Q: What surface does this 85-residue minibinder cover on its target, a bacterial RelE/StbE family addiction module toxin?

Target: MIWAVEFLPEAEDDFSRLDGSRQRLIAKAIEKARKNPLPSTEGGYGKPLGNHSVSALAELLKIKLKQQGLRIVYRLQRTDTRMLIIVIGVRTDGEVYKETQRRIDRHK

Starting binder: EIEEILRELRSLEPTEENKTVAGVLAMRAFHLSSRRGYRALVRRLAKAMRRLGISVSSSDPNTLELTYRNADGEEASMRARRRPQ

A model of the two together, with the target as the first chain:
Amino acid sequence: MIWAVEFLPEAEDDFSRLDGSRQRLIAKAIEKARKNPLPSTEGGYGKPLGNHSVSALAELLKIKLKQQGLRIVYRLQRTDTRMLIIVIGVRTDGEVYKETQRRIDRHK
Amino acid sequence: EIEEILRELRSLEPTEENKTVAGVLAMRAFHLSSRRGYRALVRRLAKAMRRLGISVSSSDPNTLELTYRNADGEEASMRARRRPQ
């Protein structure tokens, strides 16, 4: 089963700021991940973002494109079988975590 | 700005990766539009994205739904939502 994908408006902006080659790499990574976006501990492609107790409770996960230094952060919405894309970009894990929290707080 | 997005959608090559790129462009156009003009925009998006193999619909003025088949023949979807204000 393939999961639906939704973007926060800020994540749409993140994507749009990337050059075309990076956009296509991100698109490819999303299409691969949406086939099984569960945490890696459950057999999926997603890695918990930041502190296990906070990120796991919020269902925040990441996909790293190590060669390009790109990260995709998403929230897993199990009841709707949906990935909510929150942040895309070239950031450290700490910076990505802080921006993810900021965007989630803005949309609550 | 919406006209530029529509122009870009018309020029994209119909590749697998460009389906996701087109989806994000459509969501951006939707977020730039008003709730009052959404049906006209949805029709324009649907027309522009048909050659890419992407179906576009909207069940209400706050939701844009995109569906397509991926390289494996599986049905995939993307969604955009507006804030209800």

A: It covers the target's first strand and the two helices that follow. The binder's second helix lies against target Phe7 and Phe15, while its third strand pairs with the target's backbone at Val5. All structures and binding effects here come from computation, not measurement.

Q: Does changing binder Glu75 to Pro hurt binding?

A: Yes, predicted binding suffers. Either residue only grazes target Ile2, so contacts don't explain it. Proline may suit the third strand's backbone poorly.

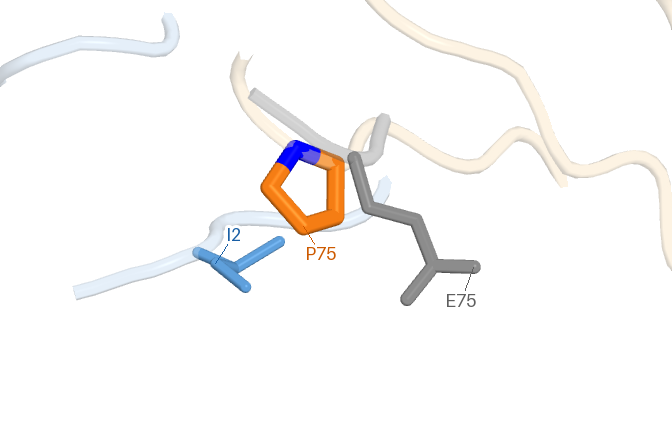
Glu75 to Pro near target Ile2, with the old side chain gray, the new one orange and target residues blue. Each close-up shows one of several predicted models, with close polar atoms joined by dashes; the text follows the consensus of the predictions, so the two can differ.

Q: Is the effect of Ser77 to Tyr with Met78 to Phe positive, negative, or null?

A: Negative, as modelled. Tyr77 keeps the strand's backbone hydrogen bonds to target Val5 and Arg34 and adds contact with Ala4, but position 78 trades target Phe7 for Val5. Binder Arg28 also leaves target Ser16, and binder Tyr68 loses its bond to Arg34. Either change could be responsible.

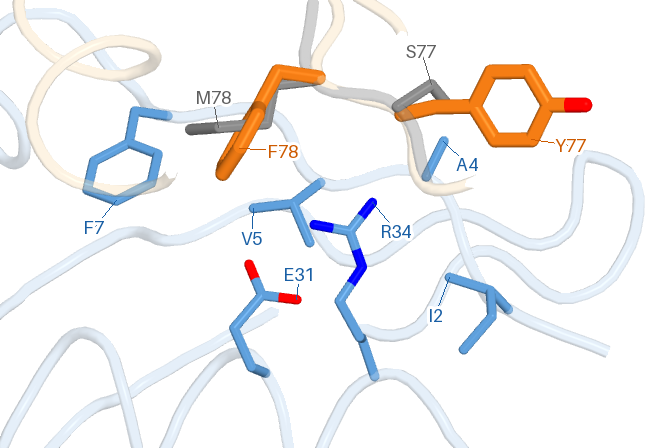
Ser77 to Tyr and Met78 to Phe, with target Ala4, Val5, Phe7 and Arg34.

Q: If the binder carried Ala80 to Arg, would binding get stronger?

A: No, it is predicted to weaken. From the third strand, arginine reaches target Pro9 and forms a salt bridge with Glu12, which alanine hardly touches. Binder His31 loses its hydrogen bond to that glutamate, so the two may compete.

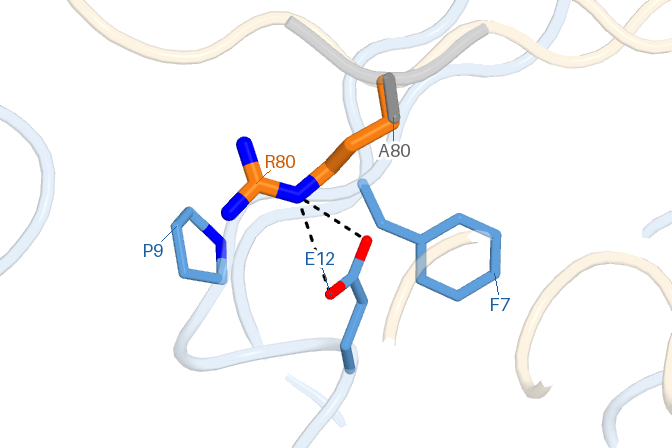
Ala80 to Arg, with target Phe7, Pro9 and Glu12.

Q: Can you tell me whether Val24 to Ser improves affinity?

A: Predicted affinity drops. Valine, on the second helix, nestles against target Phe7, Glu12 and Phe15; serine keeps only Phe15. Despite some new contacts elsewhere, a small polar side chain probably covers this greasy patch poorly.

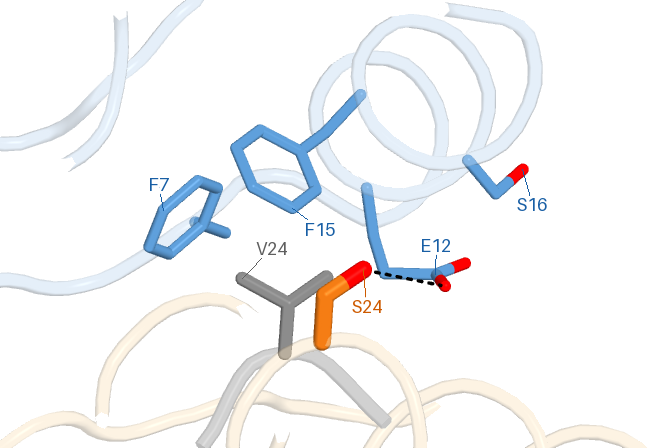
Val24 to Ser, with target Phe7, Glu12 and Phe15.

Q: What does combining Val24 to Phe, Met27 to His, Ala76 to Met and Arg81 to Tyr do to affinity?

A: It reduces computed affinity sharply. Phe24 reaches further, to target Ile30 and Ile88, and Met76 settles against target Ile2 and Arg34. But position 27 loses target Glu12, and Tyr81 cannot keep the salt bridge to target Glu6. Extra packing doesn't rescue this step, and no single change can be blamed.

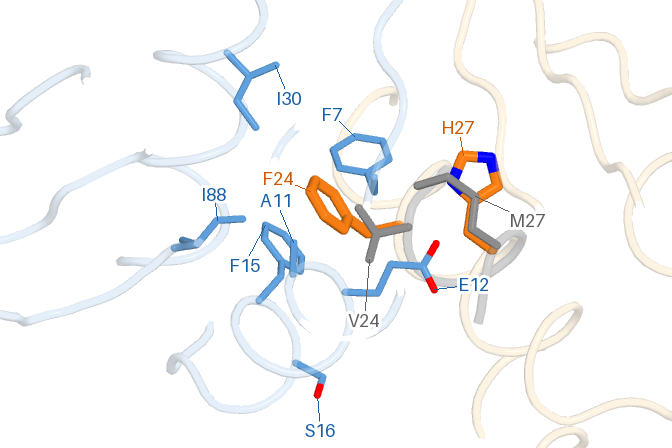
Val24 to Phe and Met27 to His, with target Phe7, Glu12, Phe15, Ile30 and Ile88.

Q: Any binding penalty from Met27 to Arg with Tyr68 to Arg?

A: Yes, a large predicted one. In the working design, Met27 rests on target Phe7 and Glu12, and second-strand Tyr68 hydrogen-bonds to target Glu31 and Arg34. The variant cannot be placed reliably, so its contacts are unknown.

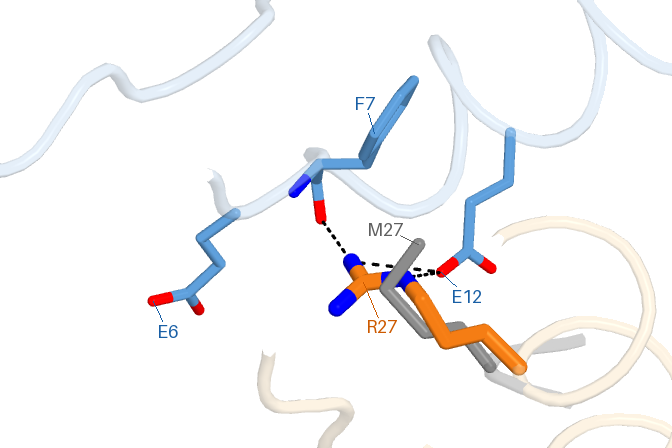
Met27 to Arg, with target Glu6, Phe7 and Glu12.

Q: Does Tyr68 to Met hurt binding?

A: No, modelled binding is essentially unchanged, and tyrosine stays. Both its hydrogen bonds vanish, while binder Thr20, His31 and Met78 gain packing. Those bonds may be dispensable, or the packing may compensate.

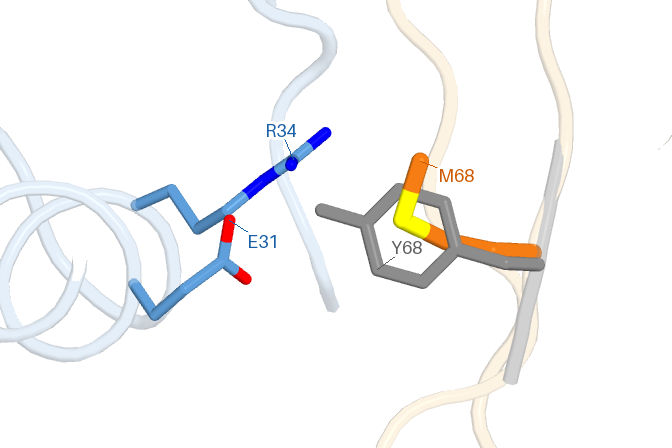
Tyr68 to Met, with target Glu31 and Arg34.

Q: Is Val24 to Tyr with Met78 to Phe positive, negative, or null for affinity?

A: Negative, by prediction. Both positions lose target Phe7: Tyr24 lies against target Glu12, Phe15 and Ser16, and Phe78 against Val5. Binder Arg81 also loses its salt bridge. The rings may fit poorly, though their effects cannot be separated.

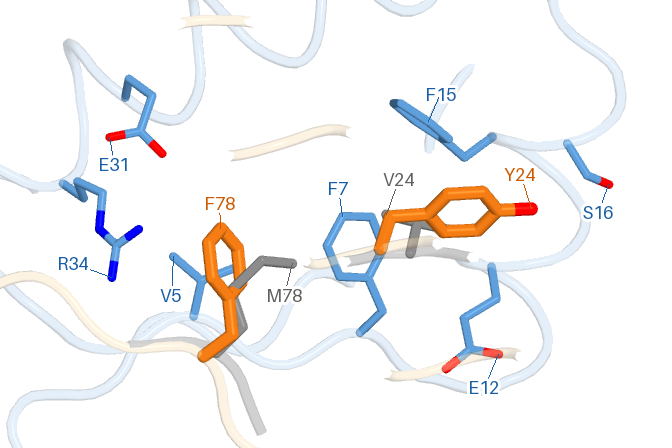
Val24 to Tyr and Met78 to Phe, with target Val5, Phe7, Glu12, Phe15 and Ser16.

Q: Would Val24 to Arg strengthen binding?

A: No, it is expected to weaken greatly. No dependable bound arrangement emerges. A long, charged side chain plausibly cannot take valine's place against the target's two phenylalanines.

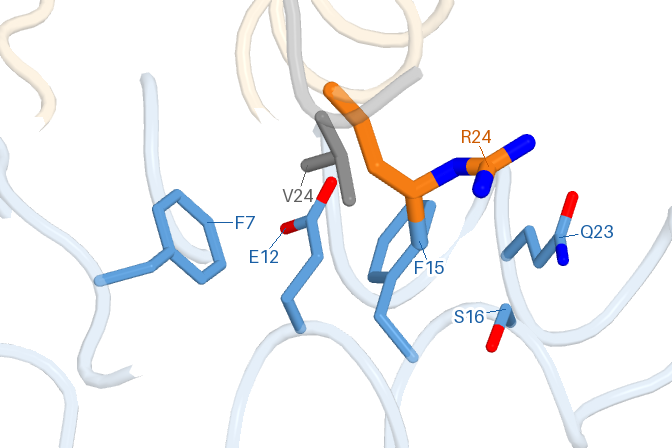
Val24 to Arg, with target Phe7, Glu12 and Phe15.

Q: Does Asp72 to Asn with Ser77 to Thr improve affinity?

A: Yes, predicted affinity improves, and both changes enter the working design. Loop residue 72 gives up its salt bridge to target Lys35, Thr77 keeps the backbone bonds, and binder His31 gains packing against target Glu12. Threonine's branched side chain favors strands and may steady the pairing, but neither change is tested alone.

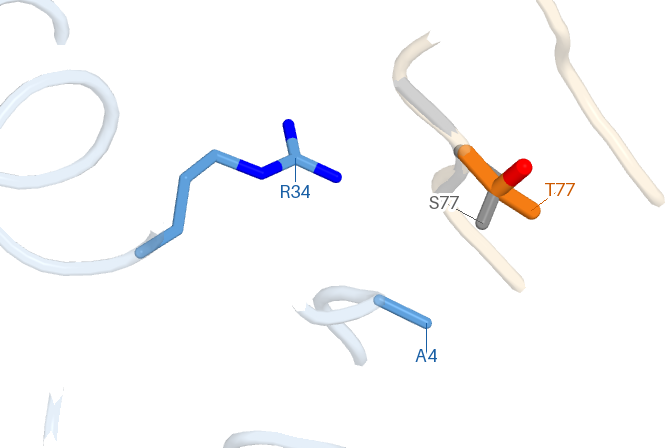
Ser77 to Thr, with target Ala4 and Arg34.

Q: What does Arg83 to Lys do to affinity?

A: It leaves computed affinity about the same, so arginine stays. This loop position still touches target His107 but loses its hydrogen bond there, which suggests that bond contributes little.

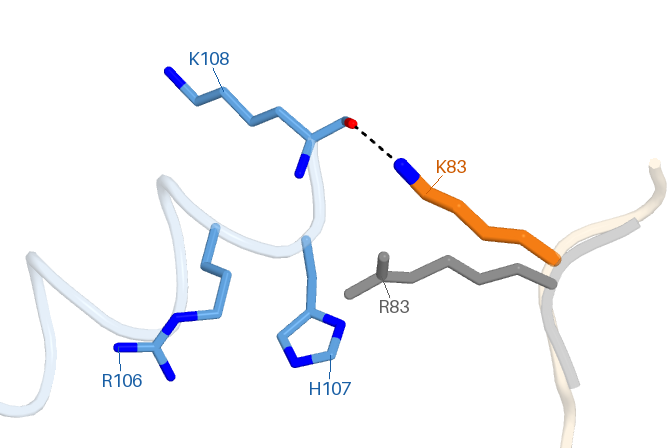
Arg83 to Lys, with target Arg106, His107 and Lys108.

Q: Any penalty from Glu74 to Trp with Arg79 to Pro?

A: Yes, a heavy one is predicted. Position 74 touches target Ile2 either way, but position 79 loses its backbone hydrogen bond with target Val5. Proline has no amide hydrogen to donate, so disrupted strand pairing is a likely cause, though tryptophan may contribute.

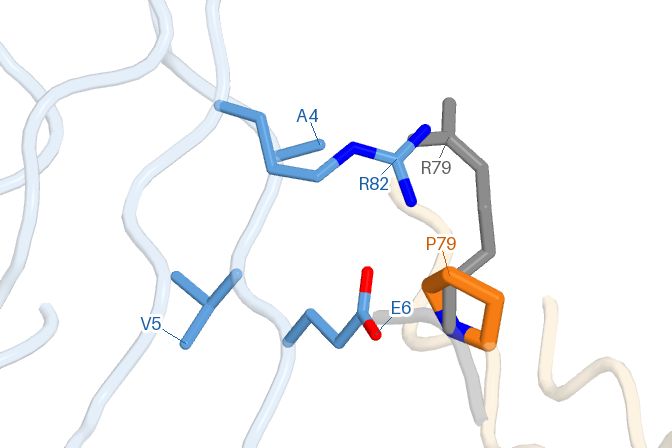
Arg79 to Pro, with target Val5, Glu6 and Arg82.

Q: Does Val24 to Ile hurt binding?

A: No, it helps predicted binding and joins the working design. Isoleucine keeps target Phe7 and Phe15 while letting go of Glu12. Along the helix, binder Thr20 and Val21 gain packing with target Glu31 and Arg24 respectively, and binder Arg28 hydrogen-bonds to target Ser16. One extra carbon may seat the helix better without an aromatic ring's bulk.

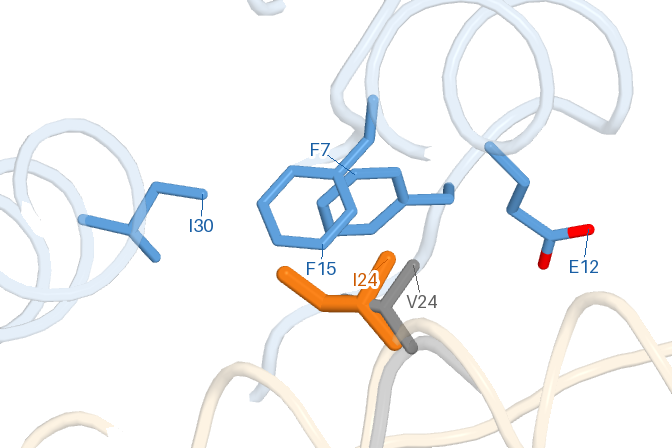
Val24 to Ile, with target Phe7, Glu12, Phe15 and Ile30.

Q: Is the effect of Glu1 to Leu positive, negative, or null?

A: Negative, in the prediction. The binder's terminal glutamate just brushes target Ser16, and leucine makes no lasting contact. So small a difference doesn't explain the loss.

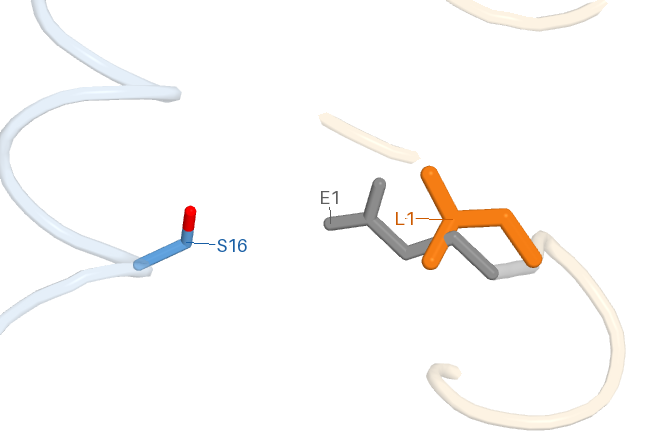
Glu1 to Leu, with target Ser16.

Q: If the binder carried Leu66 to Val, would it bind more strongly?

A: No, modelled binding stays about level, and leucine remains. Neither residue engages the target steadily from this second-strand position, although binder Met78 loses contact with target Val5.

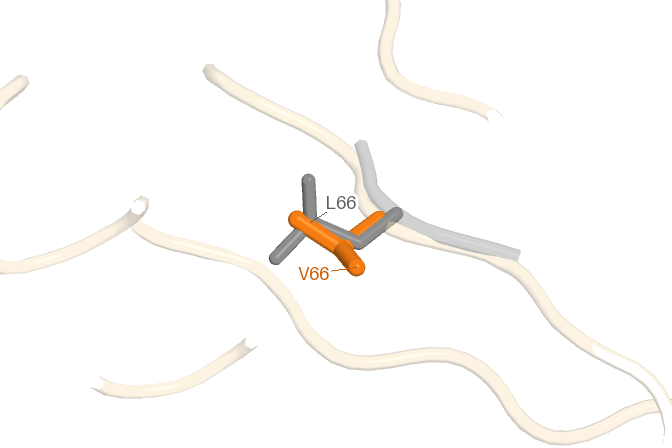
Leu66 to Val, with no target residue near enough to draw.

Q: Do Glu8 to Arg, Val21 to Ile, Leu32 to Arg and Arg36 to Ala together improve affinity?

A: Yes, computed affinity rises, and all four are kept. On the first helix, Arg8 gains a hydrogen bond to target Gln23. On the second, Ile21 covers target Phe15, Gln23 and Arg24 as valine does, and Arg32 skims target Asp13, against which binder Arg28 loses packing. Loop position 36 has no steady contact either way. The new bond or fuller packing may help, but the credit cannot be divided.

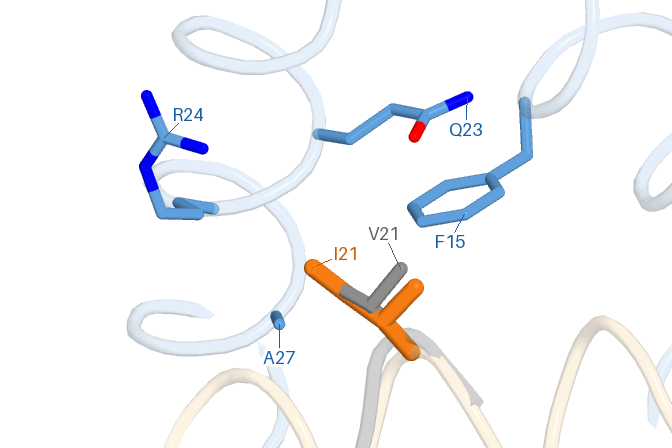
Val21 to Ile, with target Phe15, Gln23, Arg24 and Ala27.

Q: Which design comes out best overall?

A: This working design, predicted to bind far better than the start, with a confidently modelled interface. It carries Glu8 to Arg, Val21 to Ile, Val24 to Ile, Leu32 to Arg, Arg36 to Ala, Asp72 to Asn and Ser77 to Thr.

Final binder: EIEEILRRLRSLEPTEENKTIAGILAMRAFHRSSRAGYRALVRRLAKAMRRLGISVSSSDPNTLELTYRNANGEEATMRARRRPQ

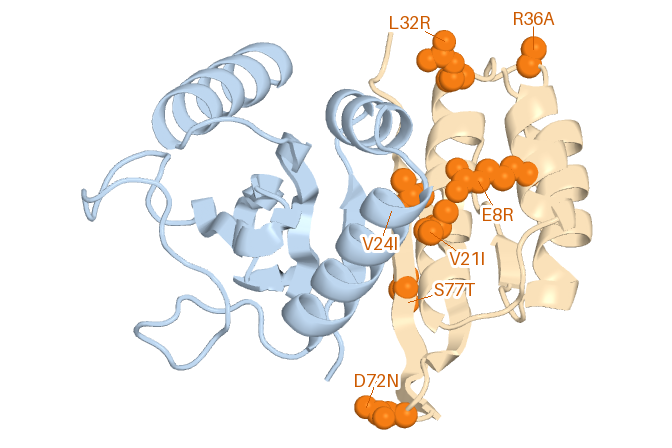
The whole final complex, target pale blue and binder pale orange, with side chains that differ from the start as orange spheres.

Q: What does this target want from a binder?

A: The predictions favor medium-sized hydrophobic side chains over target Phe7 and Phe15, most clearly binder Ile24, flanked by Ile21 and Met27. Polar groups surround them: binder Arg28 meets target Asp13 and Ser16, His31 meets target Glu12, Thr20 target Glu31, and Arg8 target Gln23. They also favor an intact strand pairing with target Val5 through binder Thr77 and Arg79, with Met78 between them and Arg81 bridging to target Glu6.

They disfavor serine or arginine at binder position 24, proline in the pairing strand, and arginine at 80. Aromatic rings at 24 or 78 also fare poorly, though they are only tried alongside other changes.